# An antibody interface with a PRD domain-containing protein

The target is a PRD domain-containing protein from Loigolactobacillus rennini. Its site combines a helical surface, where histidines and charged residues border hydrophobic ones, with a neighbouring loop and nonpolar patch.

Target sequence: MTNDDIMASPDIKKMIADAKYPSRTKQVFNFTLIEMKKKQLRPTHTQLLVLANHLSEMVTRSNEHQQLTAVDPKLFDQVSRSAMEIAEKVTNKIGDLAESEKYVLSIHFEAAKQKA

Starting antibody Fv: VH: QVQLVQSGAEVKKPGSSVKVSCKASGGNFNYFAYSWVRQAPGQGLEWMGWIAPEFVTINYAQKFQGRVIITADESSNTAYMELNSLKSEDTAVYYCAKSYVLYDSDYNNPKATGFDIWGQGTMVTVSS VL: DIVLTQTPLSLPVSLGDQASISCRSSQSLLNSKGNNYLHWYLQKPGQSPKLLIYKASNRASGVPDRFSGSGSGTDFTLKISRVEAEDLGVYFCSQSLYSDNITFGAGTKLELK

A model of the two together, with the target as the first chain:
Amino acid sequence: MTNDDIMASPDIKKMIADAKYPSRTKQVFNFTLIEMKKKQLRPTHTQLLVLANHLSEMVTRSNEHQQLTAVDPKLFDQVSRSAMEIAEKVTNKIGDLAESEKYVLSIHFEAAKQKA
Amino acid sequence: QVQLVQSGAEVKKPGSSVKVSCKASGGNFNYFAYSWVRQAPGQGLEWMGWIAPEFVTINYAQKFQGRVIITADESSNTAYMELNSLKSEDTAVYYCAKSYVLYDSDYNNPKATGFDIWGQGTMVTVSS
Amino acid sequence: DIVLTQTPLSLPVSLGDQASISCRSSQSLLNSKGNNYLHWYLQKPGQSPKLLIYKASNRASGVPDRFSGSGSGTDFTLKISRVEAEDLGVYFCSQSLYSDNITFGAGTKLELK
């Protein structure tokens, strides 16, 4: 399944269209798919829908200058290096986000490693 | 800061059901796991199950499988626990507790661990 | 089911004493990357439990440094270097190795002599 196939999915298109900031959410989601593919992640369709919604909320927090509550980084020590690297890149791509965002986001990529 | 506020005490008859609510405030409700833990009078703690709304994931303790229903409503930031076919031994304080959703590559499931915020508890008394 | 055995069940102390509580697991709680899924809680009378230590040795936010956790695999210890009045209550260990099997020890009551 290519990234173009994913972006063409009716469910994904609807999720992005329903986002508060659809254009930016689409750009971030596409960037995220590219980074996931570089790390050979193979998310399920459900995982992609969940991720798209999460990314739309991150974009909203960035645009509206909202801060996600702080987390304890040590709770995330079991997250793989590859999952955390994707989360860091995506969080930085969005910008204007609390440090906690990469930790919460990283779980989506760690979950996607198990189902290829 | 996340806070969890539970519904009030309930008195129930054997054979009935109870549904306890747990309203979260001060954080992003859907990003966490919400566990239900009960404590019978003078007893220890007993985990019943958890829900992770964002990941569409629910896990029940085997003891409660088939009797407990855990749900979440993102629009009201509220988790629910319903316990059916109540018996006198179900008399307990019922707590909701929040944790982060964790994933460990050694295990093929998400985890709810480190219950860092707890509700105030809901006393459920089952008596005839 | 993973069984956690706490010792002692009651621990009388004087304020200022060092206290040590043991938790033994019926199977290893250690993953392949060195994480131990063992946690410690304090429940004061009439209150909800409060997280003290997660993953064997990490203090939760706001927990004083007089609390420390140690151990690995099956044997774990919680230490309080100098007991204060606010530390009195029941201490529970808990494990979260599997998503559908979270269990607690029976508790250790820390109380004044």
């Amino acid at each position: 399944m290519t990234n173009d196939d994913i972006m063409a999915s009716p469910d994904i298109k609807k999720m992005i269209a329903d986002a508060k900031y659809p254009s930016r959410t689409k750009q971030v989601f596409n960037f995220t798919l590219i980074e996931m593919k570089k790390k050979q992640l193979r998310p399920t369709h459900t995982q992609l829908l969940v991720l798209a919604n999460h990314l739309s909320e991150m974009v909203t927090r960035s645009n509206e200058h909202q801060q996600l509550t702080a987390v304890d980084p040590k709770l995330f020590d079991q997250v793989s290096r590859s999952a955390m690297e994707i989360a860091e890149k995506v969080t930085n791509k969005i910008g204007d986000l609390a440090e906690s965002e990469k930790y919460v986001l990283s779980i989506h990529f760690e979950a996607a490693k198990q189902k290829a | 800061q996340v806070q969890l506020v539970q519904s009030g005490a309930e008195v129930k008859k054997p054979g009935s059901s109870v549904k306890v609510s747990c309203k979260a405030s001060g954080g992003n409700f859907n990003y966490f796991a919400y566990s239900w833990v009960r404590q019978a009078p003078g007893q220890g703690l007993e985990w019943m199950g958890w829900i992770a709304p964002e990941f569409v994931t629910i896990n029940y303790a085997q003891k409660f499988q088939g009797r407990v229903i855990i749900t979440a409503d993102e629009s009201s930031n509220t988790a629910y626990m319903e316990l059916n076919s109540l018996k006198s031994e179900d008399t307990a304080v019922y707590y909701c507790a929040k944790s982060y959703v964790l994933y460990d590559s050694d295990y093929n499931n998400p985890k709810a661990t480190g219950f860092d915020i707890w509700g105030q508890g809901t006393m459920v008394t089952v008596s005839s | 089911d993973i069984v956690l055995t706490q010792t002692p069940l009651s621990l009388p102390v004087s304020l200022g004493d060092q206290a040590s509580i043991s938790c033994r697991s019926s199977q290893s709680l250690l993953n392949s990357k060195g994480n131990n899924y063992l946690h410690w809680y304090l429940q004061k009378p009439g209150q909800s439990p409060k997280l003290l230590i997660y993953k064997a040795s990490n203090r939760a936010s706001g927990v004083p440094d007089r609390f420390s956790g140690s151990g690995s695999g099956t044997d774990f210890t919680l230490k309080i270097s100098r007991v204060e009045a606010e530390d009195l209550g029941v201490y529970f260990c808990s494990q979260s190795l599997y998503s559908d099997n979270i269990t607690f020890g029976a508790g250790t009551k820390l109380e004044l002599k």

Numbering is sequential along each chain. Binder residues are marked heavy or light, and all others belong to the target. All structures and binding outcomes here are computational estimates, and none has been measured.

## Heavy CDR-H1 and its neighbours

The first trial combines heavy Y31I/Y100G with light N36S. Heavy Tyr31, in CDR-H1, lies against His54, Leu68 and Val104 and hydrogen-bonds to Glu57 and Arg61. Heavy Tyr100, in CDR-H3, covers Val71, Leu75 and Phe76, while light Asn36 has no lasting contact. The likely effect is much weaker predicted binding. Heavy Ile31 keeps only Leu68 and Val104, and glycine leaves the nonpolar patch; either loss could contribute.

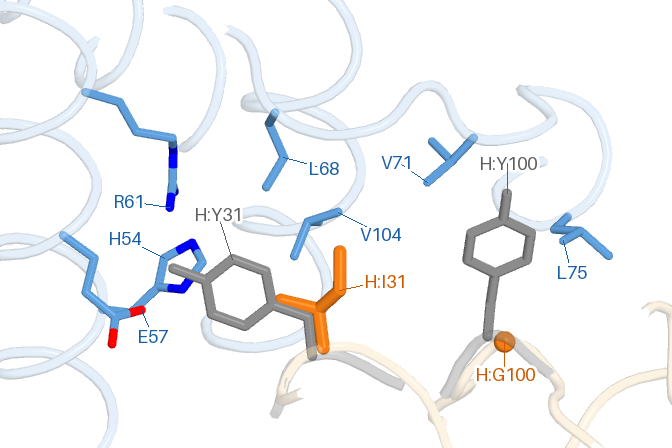
Heavy Y31I/Y100G near target Glu57, Arg61, Val71 and Leu75, with old side chains gray, new ones orange and target residues blue. Only one of the repeated predictions is pictured each time, with dashes for its possible hydrogen bonds; the text counts only contacts that most of the models share.

The next trial makes heavy Y31I alone, replacing the partner of Glu57 and Arg61. Owing to this replacement, the modelled complex weakens greatly. Isoleucine has no hydroxyl, and a new hydrogen bond from heavy Asn30 to Glu57 apparently cannot compensate in this setting.

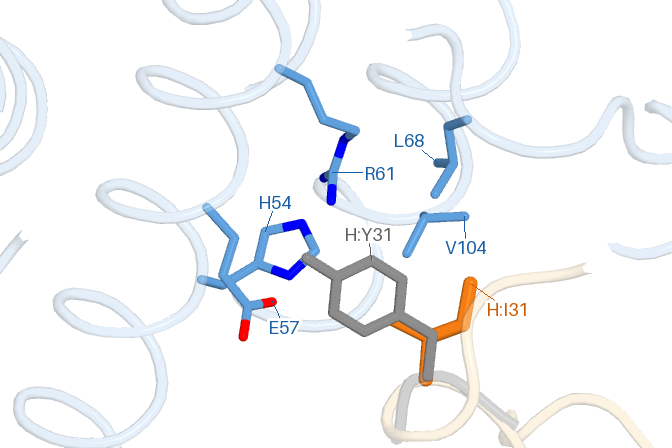
Heavy Y31I beside target His54, Glu57, Arg61, Leu68 and Val104.

## The helical surface around Ile107 and His108

Heavy V101F enlarges a CDR-H3 residue that just grazes Ile107. In a word, the predicted result is worse, and by far. The binder can no longer be placed reliably, so crowding by the ring is only a guess.

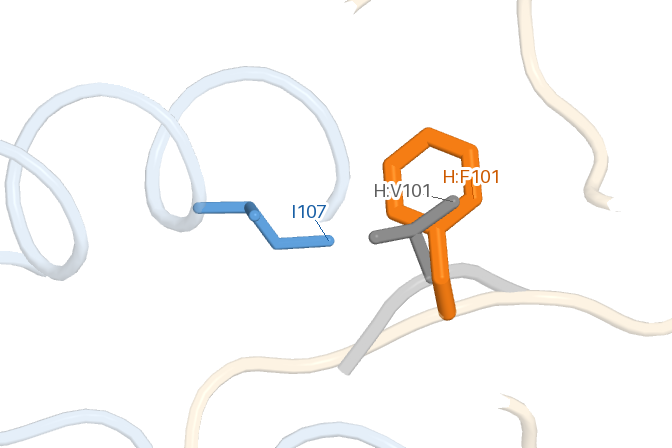
Heavy V101F beside target Ile107.

Heavy F55Y/Y100R adds a hydroxyl to the CDR-H2 ring resting on Ile107 and His108, and swaps the tyrosine over the nonpolar patch for arginine. Provided both are present, the binder's hold is expected to loosen sharply. No dependable arrangement emerges. Burying polar groups may be costly, but neither replacement is isolated.

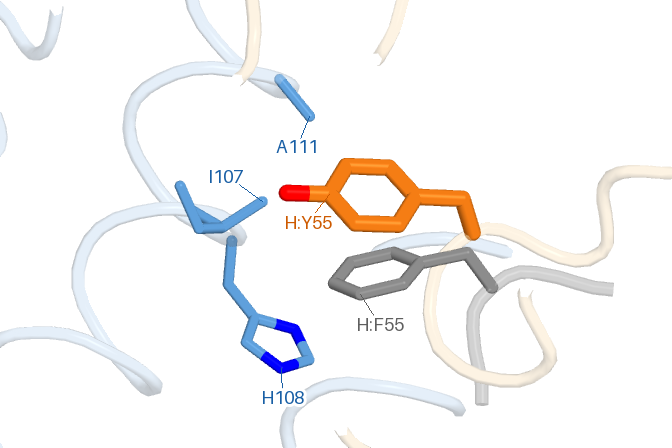
Heavy F55Y, overlaid on the earlier design's pose, near target Ile107, His108 and Ala111.

Heavy E54M/Y107S comes with light N36S. Of these positions, only heavy Glu54 steadily engages the target, hydrogen-bonding to His54 and His108 near the like-charged Glu57. According to the prediction, this variant binds worse than the working design, still the starting sequence. Methionine touches His108 without bonding to either histidine, suggesting that those bonds outweigh any relief from repulsion, though the other replacements may contribute.

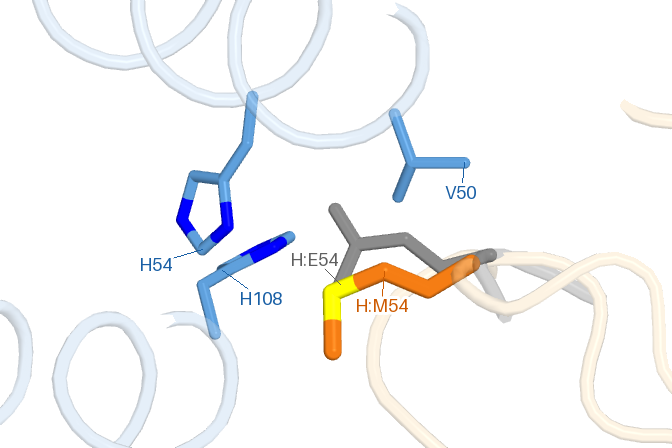
Heavy E54M beside target Val50, His54 and His108.

## The Leu75 patch and the target's C-terminus

Heavy Y100V shrinks the side chain covering Val71, Leu75 and Phe76. It leaves the predicted hold tighter and enters the working design. Valine retains Leu75 and Phe76, while heavy Phe32 reaches Val71, heavy Asp116 meets Leu75 and heavy Glu54 meets Val50. The smaller residue may let its neighbours settle closer.

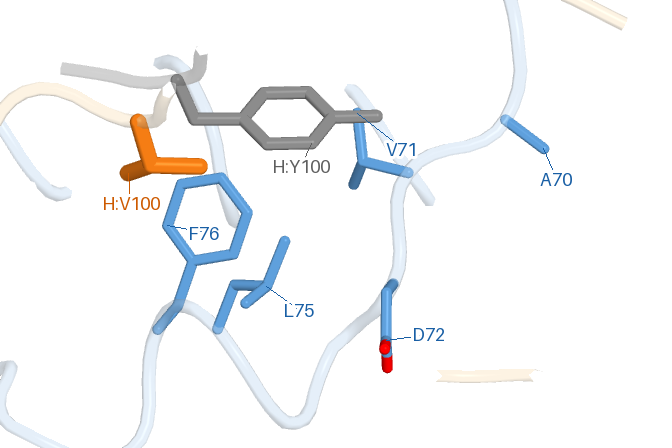
Heavy Y100V beside target Val71, Leu75 and Phe76.

Heavy S105R lengthens a CDR-H3 residue that has no stable partner. The likely effect is that predicted binding gets neither stronger nor weaker, and serine stays. Arginine only brushes Lys115 and Ala116, probably too lightly to matter.

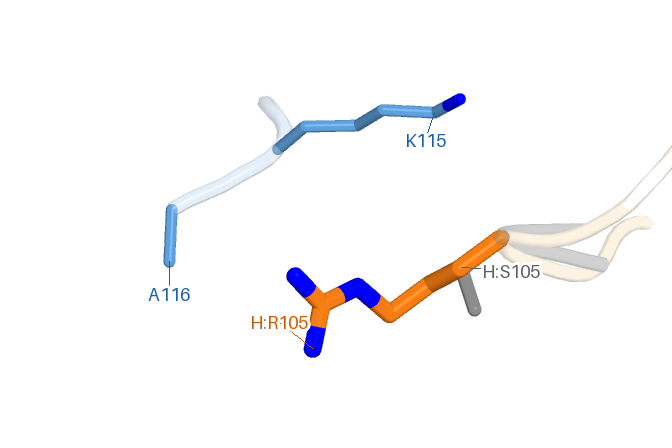
Heavy S105R near target Lys115 and Ala116.

Heavy V100L adds a carbon to the residue touching Leu75 and Phe76. Owing to it, the computed complex weakens greatly. Leucine keeps these partners, but heavy Phe32 loses Val71, heavy Asp116 loses Leu75 and light Asn35 loses Gln78. Its shape may disturb the surrounding fit despite its similar chemistry.

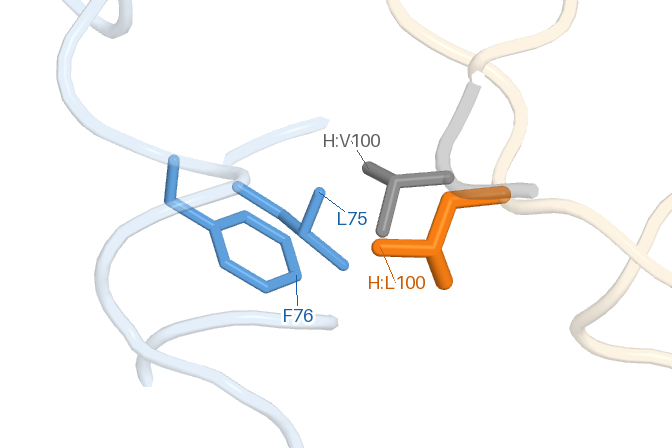
Heavy V100L beside target Leu75 and Phe76.

## The heavy loops between Val71 and Ile107

Heavy F32Y/P110Y alters the CDR-H1 phenylalanine against Val71 and a CDR-H3 proline with no lasting contact. In a word, the prediction is better, and both replacements join the working design. Heavy Tyr32 only skims Leu68, Thr69 and Val71, whereas heavy Tyr110 lies across Ile107 and Ala111. That added cover plausibly helps, although this trial cannot apportion credit.

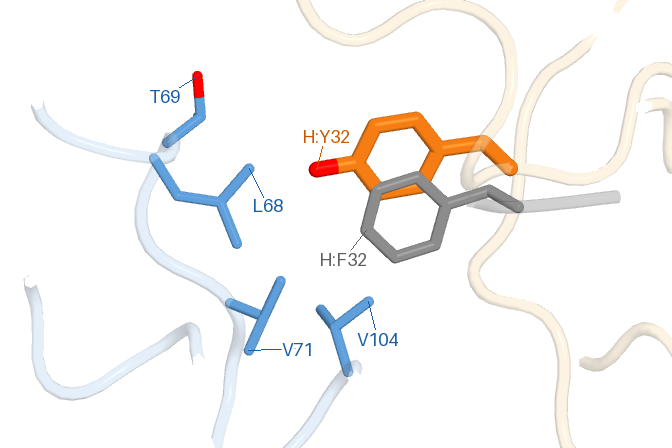
Heavy F32Y near target Leu68, Thr69, Val71 and Val104.

Heavy F55D replaces the ring now touching Val50, Ile107 and His108. With aspartate present, the hold is expected to loosen drastically. The binder's placement becomes uncertain; presumably a short, charged side chain suits this largely nonpolar surface poorly.

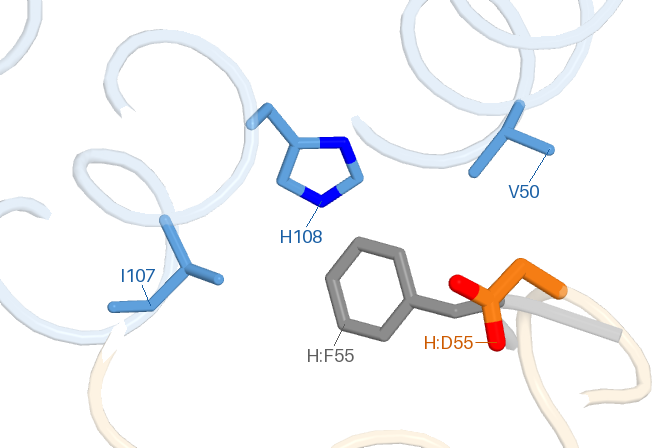
Heavy F55D, overlaid on the earlier design's pose, near target Val50, Ile107 and His108.

## CDR-H3 across the site

Heavy V100Y/S105R/G114A changes the valine on Leu75 and Phe76, a serine now grazing Glu110, and a glycine without a steady partner. According to the prediction, the variant binds better, and it becomes the working design. Heavy Tyr100 covers Val71 again and hydrogen-bonds to the Ala70 backbone. Heavy Arg105 lies along Glu110 and Lys113, bonding to the backbones of Lys113 and Gln114 despite the lysine's like charge. Heavy Ala114 makes no lasting contact. Since neither tyrosine nor arginine was preferred earlier, their value may depend on their surroundings.

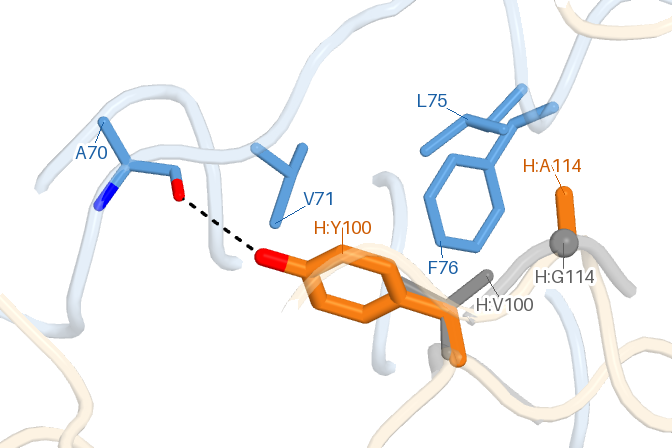
Heavy V100Y/G114A with target Ala70, Val71, Leu75 and Phe76.

Heavy Y100G removes that ring from Ala70 and the nonpolar patch. It leaves the modelled hold far looser. Glycine engages nothing steadily, and heavy Leu102 and heavy Thr113 lose Phe76 and Leu75 respectively, suggesting that a side chain here also supports nearby contacts.

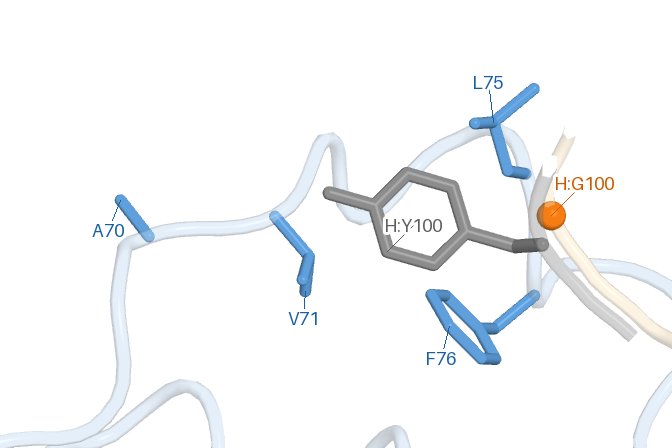
Heavy Y100G beside target Ala70, Val71, Leu75 and Phe76.

Heavy L102N puts an amide where leucine touches Phe76. The likely effect on computed binding is little change, so leucine stays. Asparagine hydrogen-bonds to the Leu75 backbone, perhaps an even trade for the lost packing.

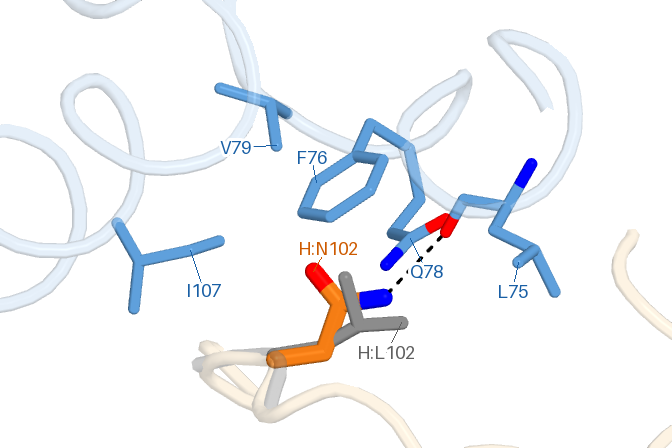
Heavy L102N near target Leu75, Phe76 and Gln78.

## CDR-H1 beside Glu57 and Arg61

Heavy Y31I is tried in the current working design, where the tyrosine still bonds to Glu57 and Arg61. With this replacement, the predicted complex stays about as strong as before, and tyrosine is retained. Isoleucine again keeps only Leu68 and Val104, but heavy Asn28 now bonds to Arg61. That bond, or the broader CDR-H3 interface, may cushion a loss that was severe earlier.

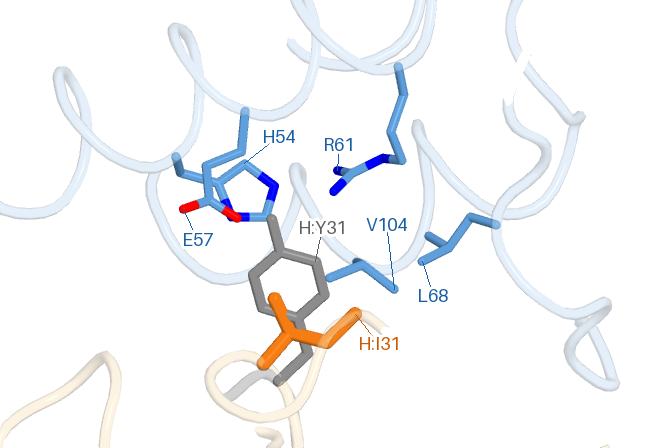
Heavy Y31I among target His54, Glu57, Arg61, Leu68 and Val104.

## The surface from Phe76 to Ala111

Heavy Y100W/L102D/Y110V replaces the tyrosine on the Leu75 patch, the leucine on Phe76 and the tyrosine on Ile107 and Ala111. Summed up briefly, the prediction is much worse. Without a trustworthy model of the complex, added bulk, buried charge and lost cover all remain possible causes.

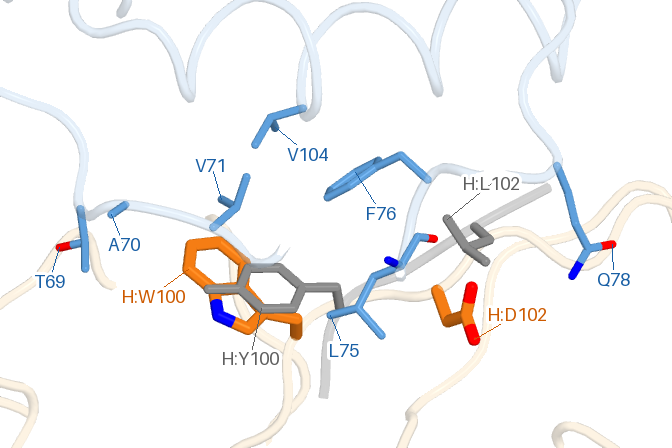
Heavy Y100W/L102D with target Val71, Leu75, Phe76 and Gln78.

Heavy Y110D changes only the ring over Ile107 and Ala111. Provided it is present, the hold is predicted to loosen greatly. Aspartate finds no stable partner, heavy Arg105 loses its backbone hydrogen bonds, and heavy Asn108 leaves Lys115. The ring therefore seems both to cover nonpolar surface and to position the loop.

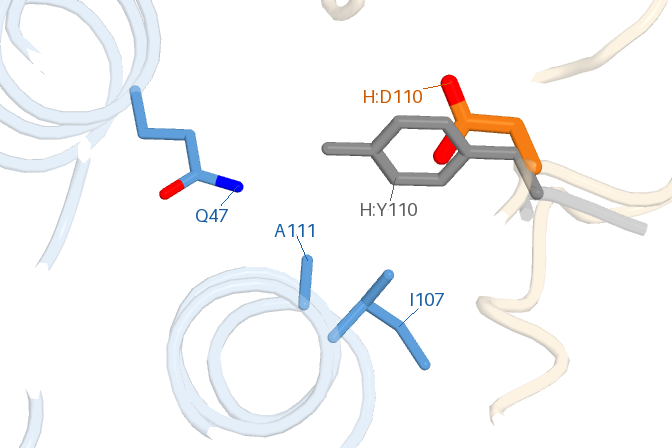
Heavy Y110D near target Gln47, Ile107 and Ala111.

Heavy L102I and light Y37H alter the leucine on Phe76 and a CDR-L1 tyrosine bonded to Gln78. According to the prediction, the variant binds about as well as the working design, and neither replacement is kept. Isoleucine touches Phe76 and Ile107, while the histidine misses Gln78 and heavy Arg105 loses its bond to Lys113. Gains and losses may cancel.

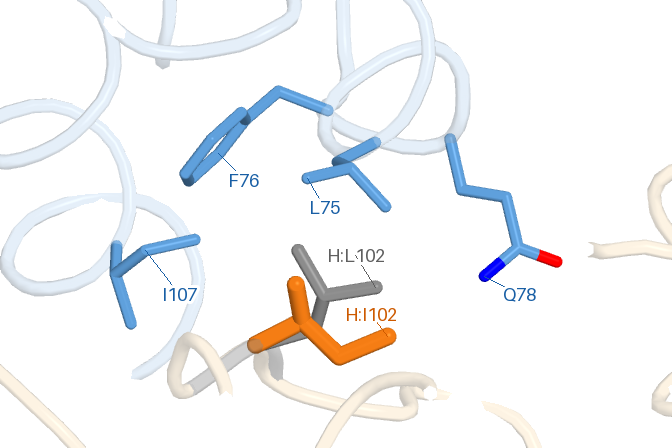
Heavy L102I near target Leu75, Phe76, Gln78 and Ile107.

## What the target asks of a binder

The best design overall carries heavy F32Y/S105R/P110Y/G114A. It is predicted to bind far better than the start, with a confidently modelled interface.

Final sequence: VH: QVQLVQSGAEVKKPGSSVKVSCKASGGNFNYYAYSWVRQAPGQGLEWMGWIAPEFVTINYAQKFQGRVIITADESSNTAYMELNSLKSEDTAVYYCAKSYVLYDRDYNNYKATAFDIWGQGTMVTVSS VL: DIVLTQTPLSLPVSLGDQASISCRSSQSLLNSKGNNYLHWYLQKPGQSPKLLIYKASNRASGVPDRFSGSGSGTDFTLKISRVEAEDLGVYFCSQSLYSDNITFGAGTKLELK

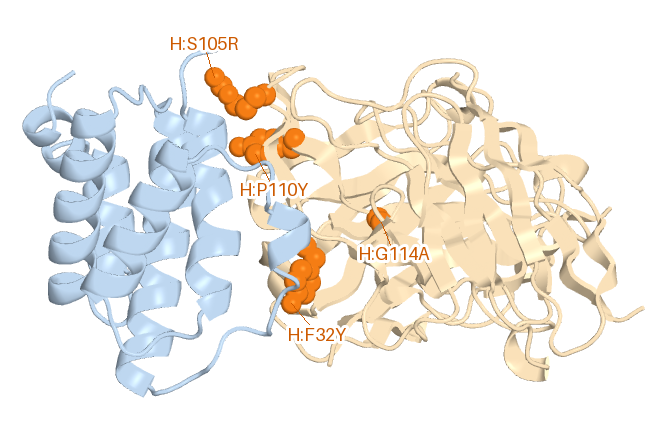
The whole final complex, with the target pale blue, the binder pale orange and side chains that differ from the start as orange spheres.

The predictions favor aromatic cover around Ile107, supplied by heavy Phe55 and heavy Tyr110. On Leu75 and Phe76 they favor a well-fitted side chain at heavy position 100, valine or tyrosine according to context. Polar contacts surround this core: heavy Glu54 meets His54 and His108, heavy Arg105 reaches the C-terminal backbone when heavy Tyr110 is present, and heavy Tyr31 bonds to Glu57 and Arg61, though it matters less in the final design. Light Tyr54 and light Lys55 engage Asp72 and Asp77, but their importance is untested. Heavy position 102 accepts leucine, isoleucine or asparagine.

The predictions disfavor aspartate at heavy positions 55 and 110, glycine or leucine at heavy 100, and phenylalanine at heavy 101. Arginine and tryptophan at heavy 100 are suspect, but appear only alongside other replacements.